# Changing a nanobody's interface with a DUF4440 protein

Target, a DUF4440 domain-containing protein from Hyphomonadaceae: MPDFSDIWDIEKQLWTGPAEEYDRLMAPHCVMVFPLPAGILKREKIIETVKLAPRWDHVEFDSETAVQSGEGTVTLAYVGRCLKDHDTYEAYCSSTYVKSDKGWQIVQHQQTPA

Starting nanobody (VHH): QVQLVETGGGLVQAGGSLRLSCAASGNIDSIEGMGWFRQAPGKQRELVAAIFSNGATKYADSVKGRFTISRDNTKGSVYLQMNSLKPEDTAVYYCAALNDWYFRSSDLYWGRGTQVTVSS

Predicted complex (target, then binder):
């Protein structure tokens, strides 16, 4: 069975890690869909947004599902449970990764708040 | 809604100093980070400095040691002290604020920008 642990590690880094990781971990053409008011963001606005944000302290994933489409595309689906100080957040999430010469890079992410 | 108003831009000779101010108004209680970006003609907009709600700061390598970001604790005001200015610092400087960050209903707000021109 394929081992997607590297991709799951990247997903966690995108929740908790610094903005510099986004520059490396996002494909050139990435789109993310967030709850309003953020809405639909493309690569440059995603990076600008993260540069002004403290990151989540902890994230846990539940109901993890990974589906491979061909040799170079993996879609993740999961329930994300996030904590920062006393704030909690839960969402049903999807992310799509493509394989490049730089490794796996995210091309799509979406959150549906629980 | 958050509104951001920049002041303090202008023309200065190389080696000089400027102080930029950014005043935030509106729903500012949830601002988790504020900072300054700059954009020179034909270039991508880049972060210059950021200050977070916990007081931590972050600087671009090109300005570290020359620029200082600070914040008024009782107001939504952020300042950028720019010393030892170089012609390469010439750009439109934009104030930005992030409300309710971390992939949850976050909103990124921008000011109109203020021109900084450093002559040699």
């Amino acid at each position: 069975m394929p081992d997607f642990s590297d991709i799951w590690d990247i997903e966690k880094q995108l929740w908790t890690g610094p903005a510099e990781e986004y520059d490396r971990l996002m494909a050139p053409h990435c789109v993310m869909v967030f709850p309003l008011p953020a809405g639909i963001l493309k690569r440059e606005k995603i990076i600008e947004t993260v540069k002004l944000a403290p990151r989540w302290d902890h994230v846990e994933f539940d109901s993890e599902t990974a589906v491979q489409s061909g040799e170079g595309t993996v879609t993740l689906a999961y329930v994300g449970r996030c904590l920062k100080d006393h704030d909690t957040y839960e969402a049903y999430c999807s992310s799509t990764y493509v394989k490049s010469d730089k490794g796996w890079q995210i091309v799509q992410h979406q959150q549906t708040p629980a | 809604q958050v509104q951001l108003v920049e002041t303090g831009g202008g023309l200065v000779q190389a080696g000089g100093s400027l102080r930029l101010s950014c005043a935030a108004s509106g729903n500012i209680d949830s601002i988790e980070g504020m900072g300054w970006f700059r954009q020179a003609p034909g270039k991508q907009r880049e972060l210059v400095a950021a200050i977070f709600s916990n007081g931590a700061t972050k600087y671009a390598d090109s300005v570290k040691g020359r620029f200082t970001i600070s914040r008024d604790n009782t107001k939504g005001s952020v300042y950028l002290q720019m010393n030892s200015l170089k012609p390469e610092d010439t750009a439109v400087y934009y104030c930005a604020a992030l409300n309710d960050w971390y992939f949850r209903s976050s909103d990124l707000y921008w000011g109109r920008g203020t021109q900084v021109t450093v002559s040699s």

Every structure and binding outcome here is computed, and none is measured. Numbering runs sequentially along each chain, and residues belong to the binder unless marked as the target's.

The site centres on target residues E48 to P54, where a helix runs into a loop. Binder F37, L47, F52, L98 and L108 cover this stretch, while R45 and K58 form salt bridges with target E48 and E20, respectively. CDR3 also reaches target P37, A38, K84 and Y89. The starting design is the first lead.

## Trial 1: L98Y, F103V, L108S

Once L to Y at position 98, F to V at position 103 and L to S at position 108 are made, the binder is predicted to grip more loosely than the current lead. Both leucines originally rest against target T49 and its neighbours, while F103 grazes target Y89. The variant cannot be placed reliably, so a poorer nonpolar fit is only an inference.

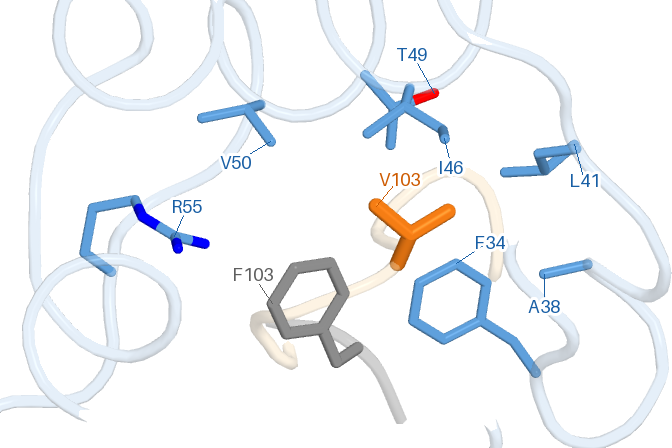
F103V near target F34, A38 and T49, with the old side chain gray, the new one orange and target residues blue. In every panel, a dashed line is a polar contact in that particular model; the text goes by what most predictions agree on, which may be fewer bonds.

## Trial 2: E32Y, Y102G, L108M

Introduce E to Y at position 32, Y to G at position 102 and L to M at position 108, and predicted binding declines. In the lead, E32 and Y102 meet target P54, and L108 meets target E48 and T49. Glycine removes a ring and loosens the backbone, but the new pose is too uncertain to reveal a cause.

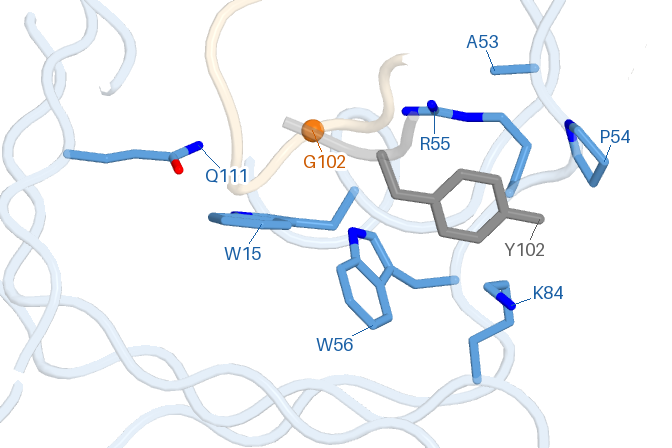
Y102G overlaid on the earlier pose, near target P54, W56 and K84.

## Trial 3: G35Y, A97D, F103V

With G to Y at position 35, A to D at position 97 and F to V at position 103 in place, modelled engagement is worse than the current lead's. G35 and A97 lightly touch target L52 beforehand, as F103 does target Y89. Bulk or charge beside that leucine may be unwelcome, though no dependable pose confirms it.

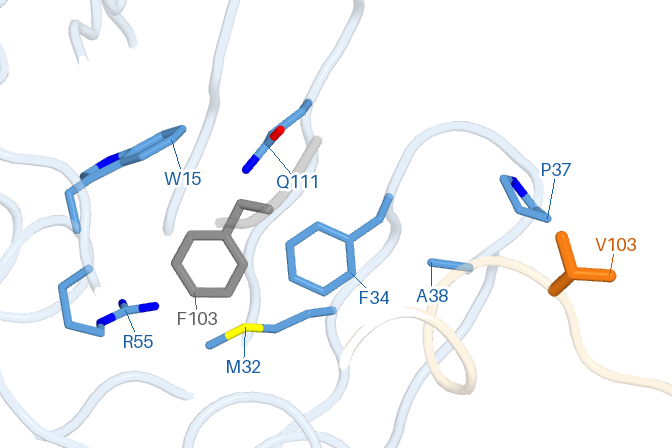
F103V overlaid on the earlier pose, near target W15, M32 and F34.

## Trial 4: E32K, Y102P, S105P

The model suggests that E to K at position 32, Y to P at position 102 and S to P at position 105 leave affinity lower than before. E32 and Y102 contact target P54 in the lead, and S105 skims the target's P35 to P37 loop. Two prolines could reshape CDR3, but the new contacts are unresolved.

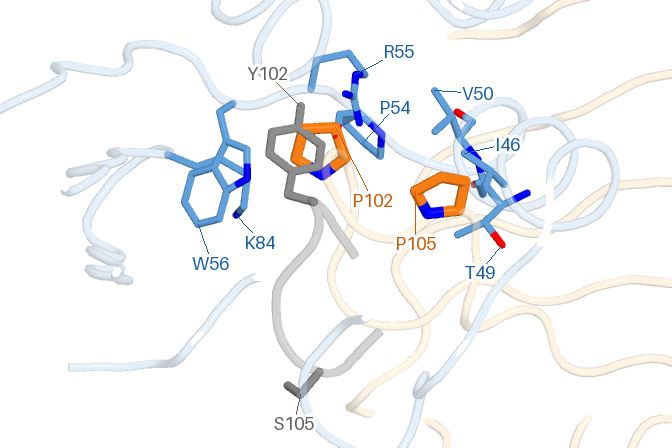
Y102P and S105P overlaid on the earlier pose, near target T49, P54 and W56.

## Trial 5: L98S, Y102M, L108I

Compared with the current lead, the binder carrying L to S at position 98, Y to M at position 102 and L to I at position 108 loses predicted affinity. The original residues all touch the target's central helix or its following loop. Serine would offer target T49, L52 and A53 less nonpolar surface than L98 does, although no trustworthy pose emerges.

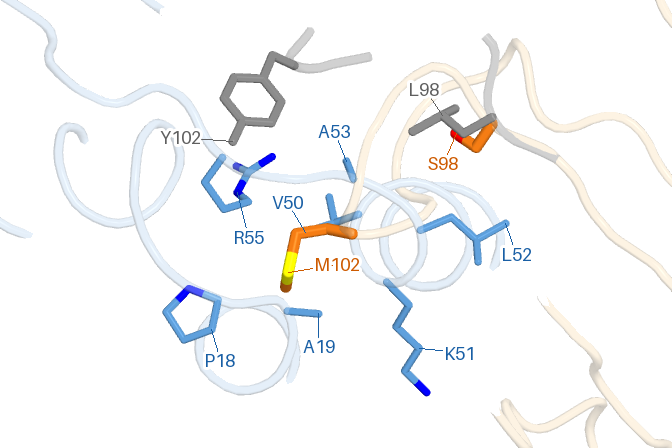
Y102M and L98S overlaid on the earlier pose, near target V50, L52 and A53.

## Trial 6: G33S, K58G, Y102N

Once G to S at position 33, K to G at position 58 and Y to N at position 102 are made, the expected grip is about as tight as the current lead's. Where G33 only brushes target L52, S33 hydrogen bonds to its backbone. However, G58 loses the salt bridge to target E20, and N102 trades packing against target P54 and K84 for faint contact with target W56 and Y89. Gains and losses may cancel, and the lead stays.

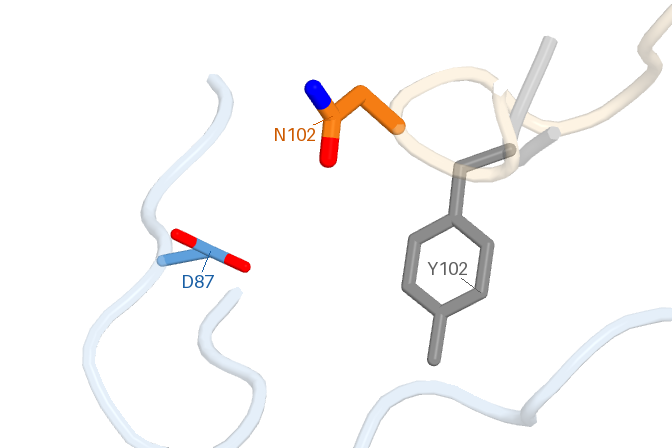
Y102N near target D87, with the old binder overlaid on the new pose.

## Trial 7: S105P

Introduce S to P at position 105, and computed binding declines. S105 has only marginal contact with target P35, L36 and P37, and the variant has no reliable placement. Proline restricts the backbone and removes its amide hydrogen, which this version of CDR3 may tolerate poorly.

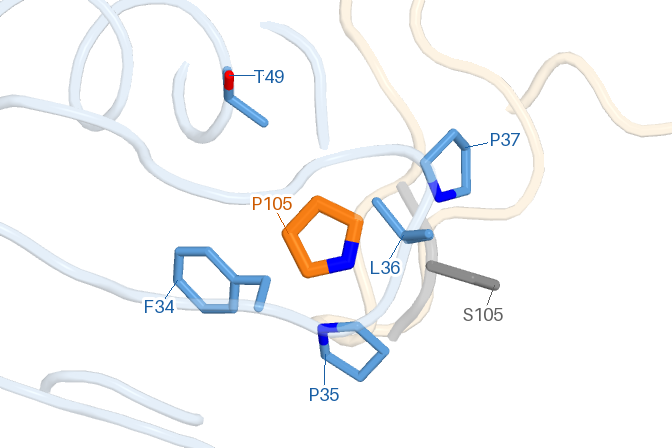
S105P overlaid on the earlier pose, near target P35, L36 and P37.

## Trial 8: G33S

With G to S at position 33 in place, the target is predicted to be engaged better than by the current lead. A glancing contact becomes a hydrogen bond to the backbone of target L52, suggesting that a small polar side chain suits this spot. K58 also gains a bond to the backbone of target K51, while L98 leaves target T49. This variant becomes the lead.

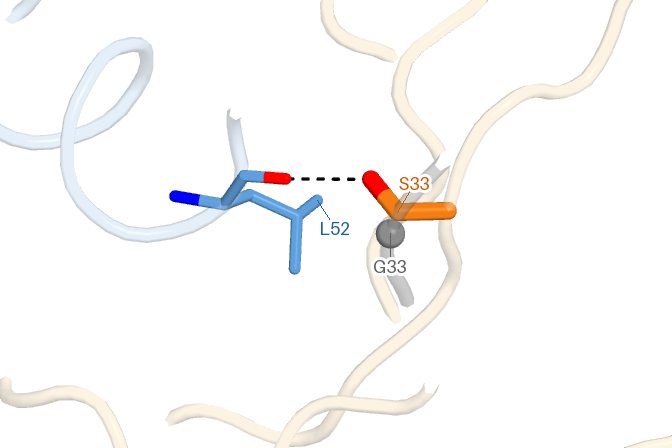
G33S beside target L52.

## Trial 9: E32K, F52Y, Y102P

The model suggests that E to K at position 32, F to Y at position 52 and Y to P at position 102 leave affinity higher than before. Position 32 exchanges contact with target P54 for a salt bridge to target D87, a carboxylate that glutamate would repel. Y52 keeps target A53 and P54 but loses target L52.

Y102, which bonds to target D87 in the current lead, gives way to a proline against target A53. W101 gains packing against target W56, K84 and D87, perhaps using the vacated space. All three changes carry forward, their contributions unseparated.

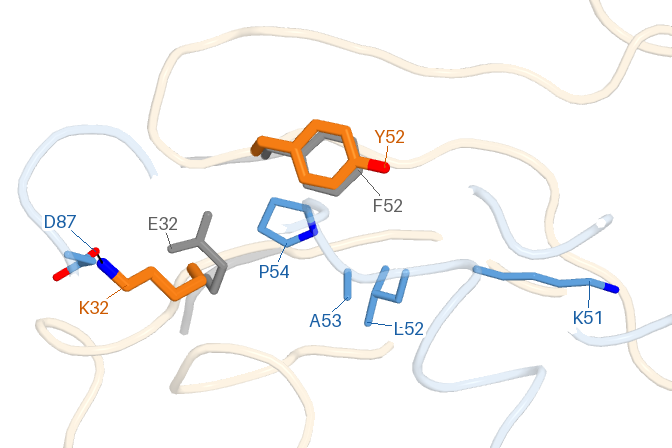
F52Y and E32K with target A53, P54 and D87.

## Trial 10: N54S, W101Y, R104G

Compared with the current lead, the binder carrying N to S at position 54, W to Y at position 101 and R to G at position 104 shows a predicted loss of affinity. Position 54 has no lasting contact either way. Y101 retains target P54, W56 and K84 but loses tryptophan's bond to target D87. G104 gives up a bond to the backbone of target T88 and close packing against target Y89. Either loss could matter.

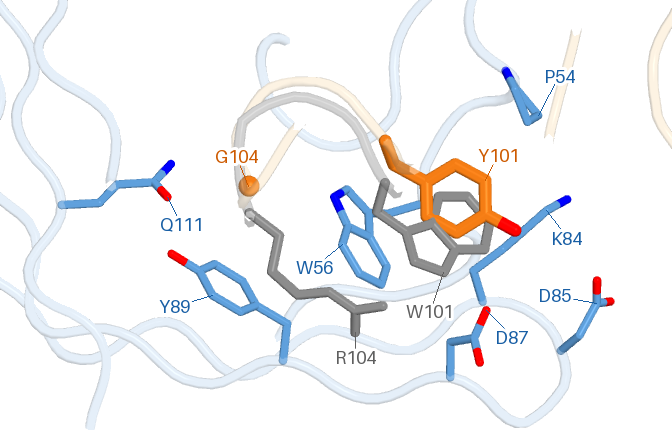
W101Y and R104G with target W56, D87 and Y89.

## Trial 11: R104P, S105Y, L108Y

Once R to P at position 104, S to Y at position 105 and L to Y at position 108 are made, the modelled grip is far looser than the current lead's. The arginine that bonds to target T88 is gone, and large rings replace residues beside target P37 and T49. Crowding is plausible, but the pose is unresolved.

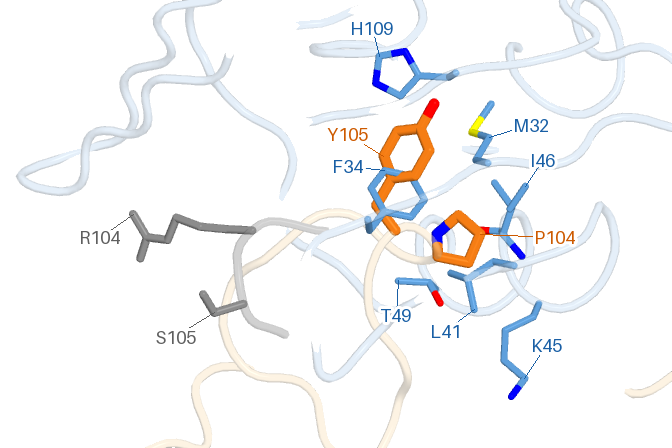
S105Y and R104P overlaid on the earlier pose, near target F34, I46 and T49.

## Trial 12: R104G

Introduce R to G at position 104, and predicted binding declines. Arginine's contacts with target T88 and Y89 disappear, and glycine merely grazes target W56. W101 also loses packing against target P54, K84 and D87, so R104 may help position this version of the loop.

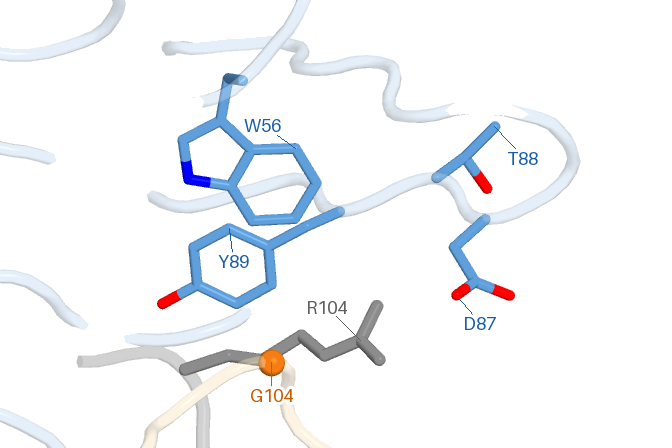
R104G with target W56, T88 and Y89.

## Trial 13: S33M, R104N, S106G

With S to M at position 33, R to N at position 104 and S to G at position 106 in place, computed engagement is far worse than the current lead's. The replaced residues hydrogen bond to the target backbone at L52, T88 and A38, respectively. S106 uses its own backbone, so glycine could keep that bond, but no credible pose shows what survives.

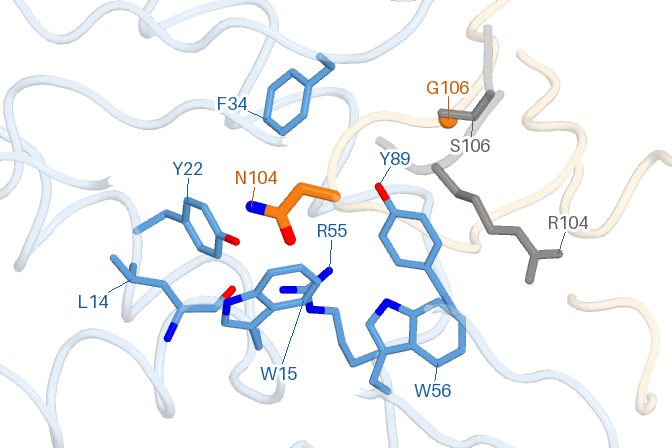
R104N and S106G overlaid on the earlier pose, near target F34, W56 and Y89.

## Trial 14: S33R, Y52M, L108I

The model suggests that S to R at position 33, Y to M at position 52 and L to I at position 108 leave affinity far lower than before. In the lead, S33 and Y52 hold target L52 to P54, and L108 lies against target E48 and T49. Arginine may be too large for serine's place, though the variant's contacts remain unknown.

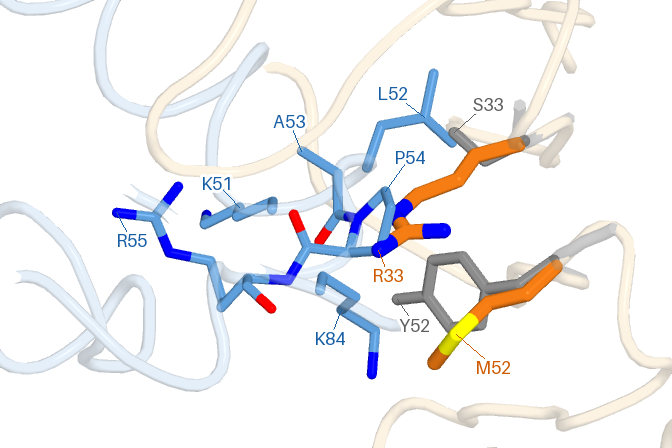
S33R and Y52M overlaid on the earlier pose, near target L52, A53 and P54.

## Trial 15: S33L, W101Y, S106K

Compared with the current lead, the binder carrying S to L at position 33, W to Y at position 101 and S to K at position 106 shows a large predicted loss of affinity. The outgoing residues bond to target L52, D87 and A38, respectively. Leucine has no hydroxyl to offer, but the uncertain pose leaves the cause open.

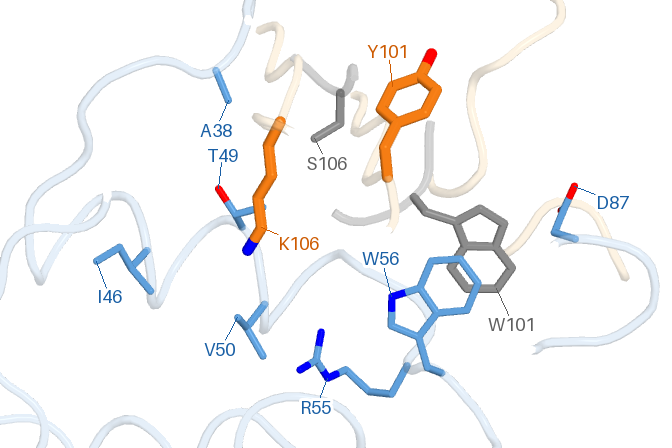
W101Y and S106K overlaid on the earlier pose, near target A38, W56 and D87.

## Trial 16: D100G, R104G, S105P

Once D to G at position 100, R to G at position 104 and S to P at position 105 are made, the binder is predicted to grip far more tightly than the current lead. Position 100 makes no persistent contact before or after. G104 surrenders the bond to target T88 and lightly touches target F34, A38, Y89 and Q111. Where serine only skims the surface, P105 settles against the rings of target P35 and Y89.

Elsewhere, S33, A50 and P102 gain packing against target A53, L52 and T49, respectively, while L98 leaves target A53 and L108 leaves target E48. The changes at 104 and 105 each lower predicted binding alone in earlier leads, so context matters: glycine's flexibility may let the loop accommodate proline. All three carry forward.

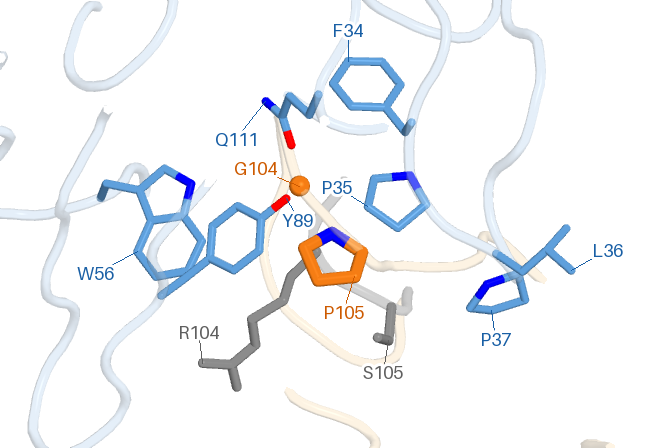
R104G and S105P with target F34, P35 and Y89.

## Trial 17: S33I, F103H, D107E

Introduce S to I at position 33, F to H at position 103 and D to E at position 107, and predicted binding declines sharply. I33 still touches target L52 but loses the hydrogen bond, and L47, A50 and Y52 lose contacts along target K51 to A53. E107 keeps aspartate's contact with target P37.

In the lead, F103 sits among target L14, W15, M32, F34 and H109. H103 adds hydrogen bonds to target Y22 and H109 but loses target M32. Burying a polar ring in this largely nonpolar pocket may cost more than those bonds repay, although position 33 could equally explain the decline.

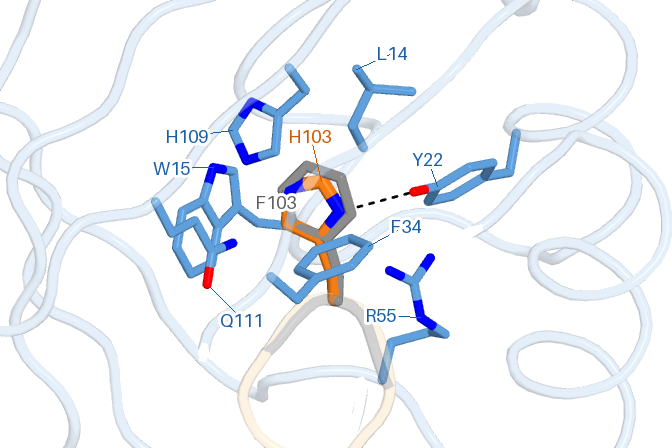
F103H with target W15, Y22, F34 and H109.

## The final design

The best design comes from trial 16 and is predicted to bind far better than the start, with a confidently modelled interface. It carries the new residues K32, S33, Y52, G100, P102, G104 and P105.

Final sequence: QVQLVETGGGLVQAGGSLRLSCAASGNIDSIKSMGWFRQAPGKQRELVAAIYSNGATKYADSVKGRFTISRDNTKGSVYLQMNSLKPEDTAVYYCAALNGWPFGPSDLYWGRGTQVTVSS

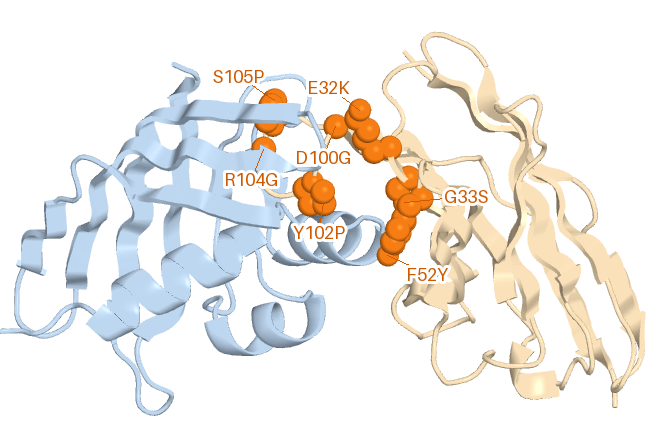
The final complex, with the target pale blue, the binder pale orange and side chains that differ from the start as orange spheres.

## What this target wants

The predictions favor nonpolar and aromatic cover along the target's central helix and loop, from F37, L47, A50, Y52, L98, P102, L108 and W110. They favor a small hydrogen-bonding serine at 33, and the best design pairs positive charges at 32 and 45 with target D87 and E48.

In CDR3, the favored arrangement has tryptophan at 101 reaching target W56 and D87, phenylalanine at 103 in the nonpolar pocket, and the backbone of S106 bonded to target A38. G100, G104 and P105 are favored as a set.

The predictions argue against introducing G104 or P105 alone. Larger residues at 33 and replacements of W101, F103 or L108 also appear best avoided, though that evidence comes entirely from combined changes.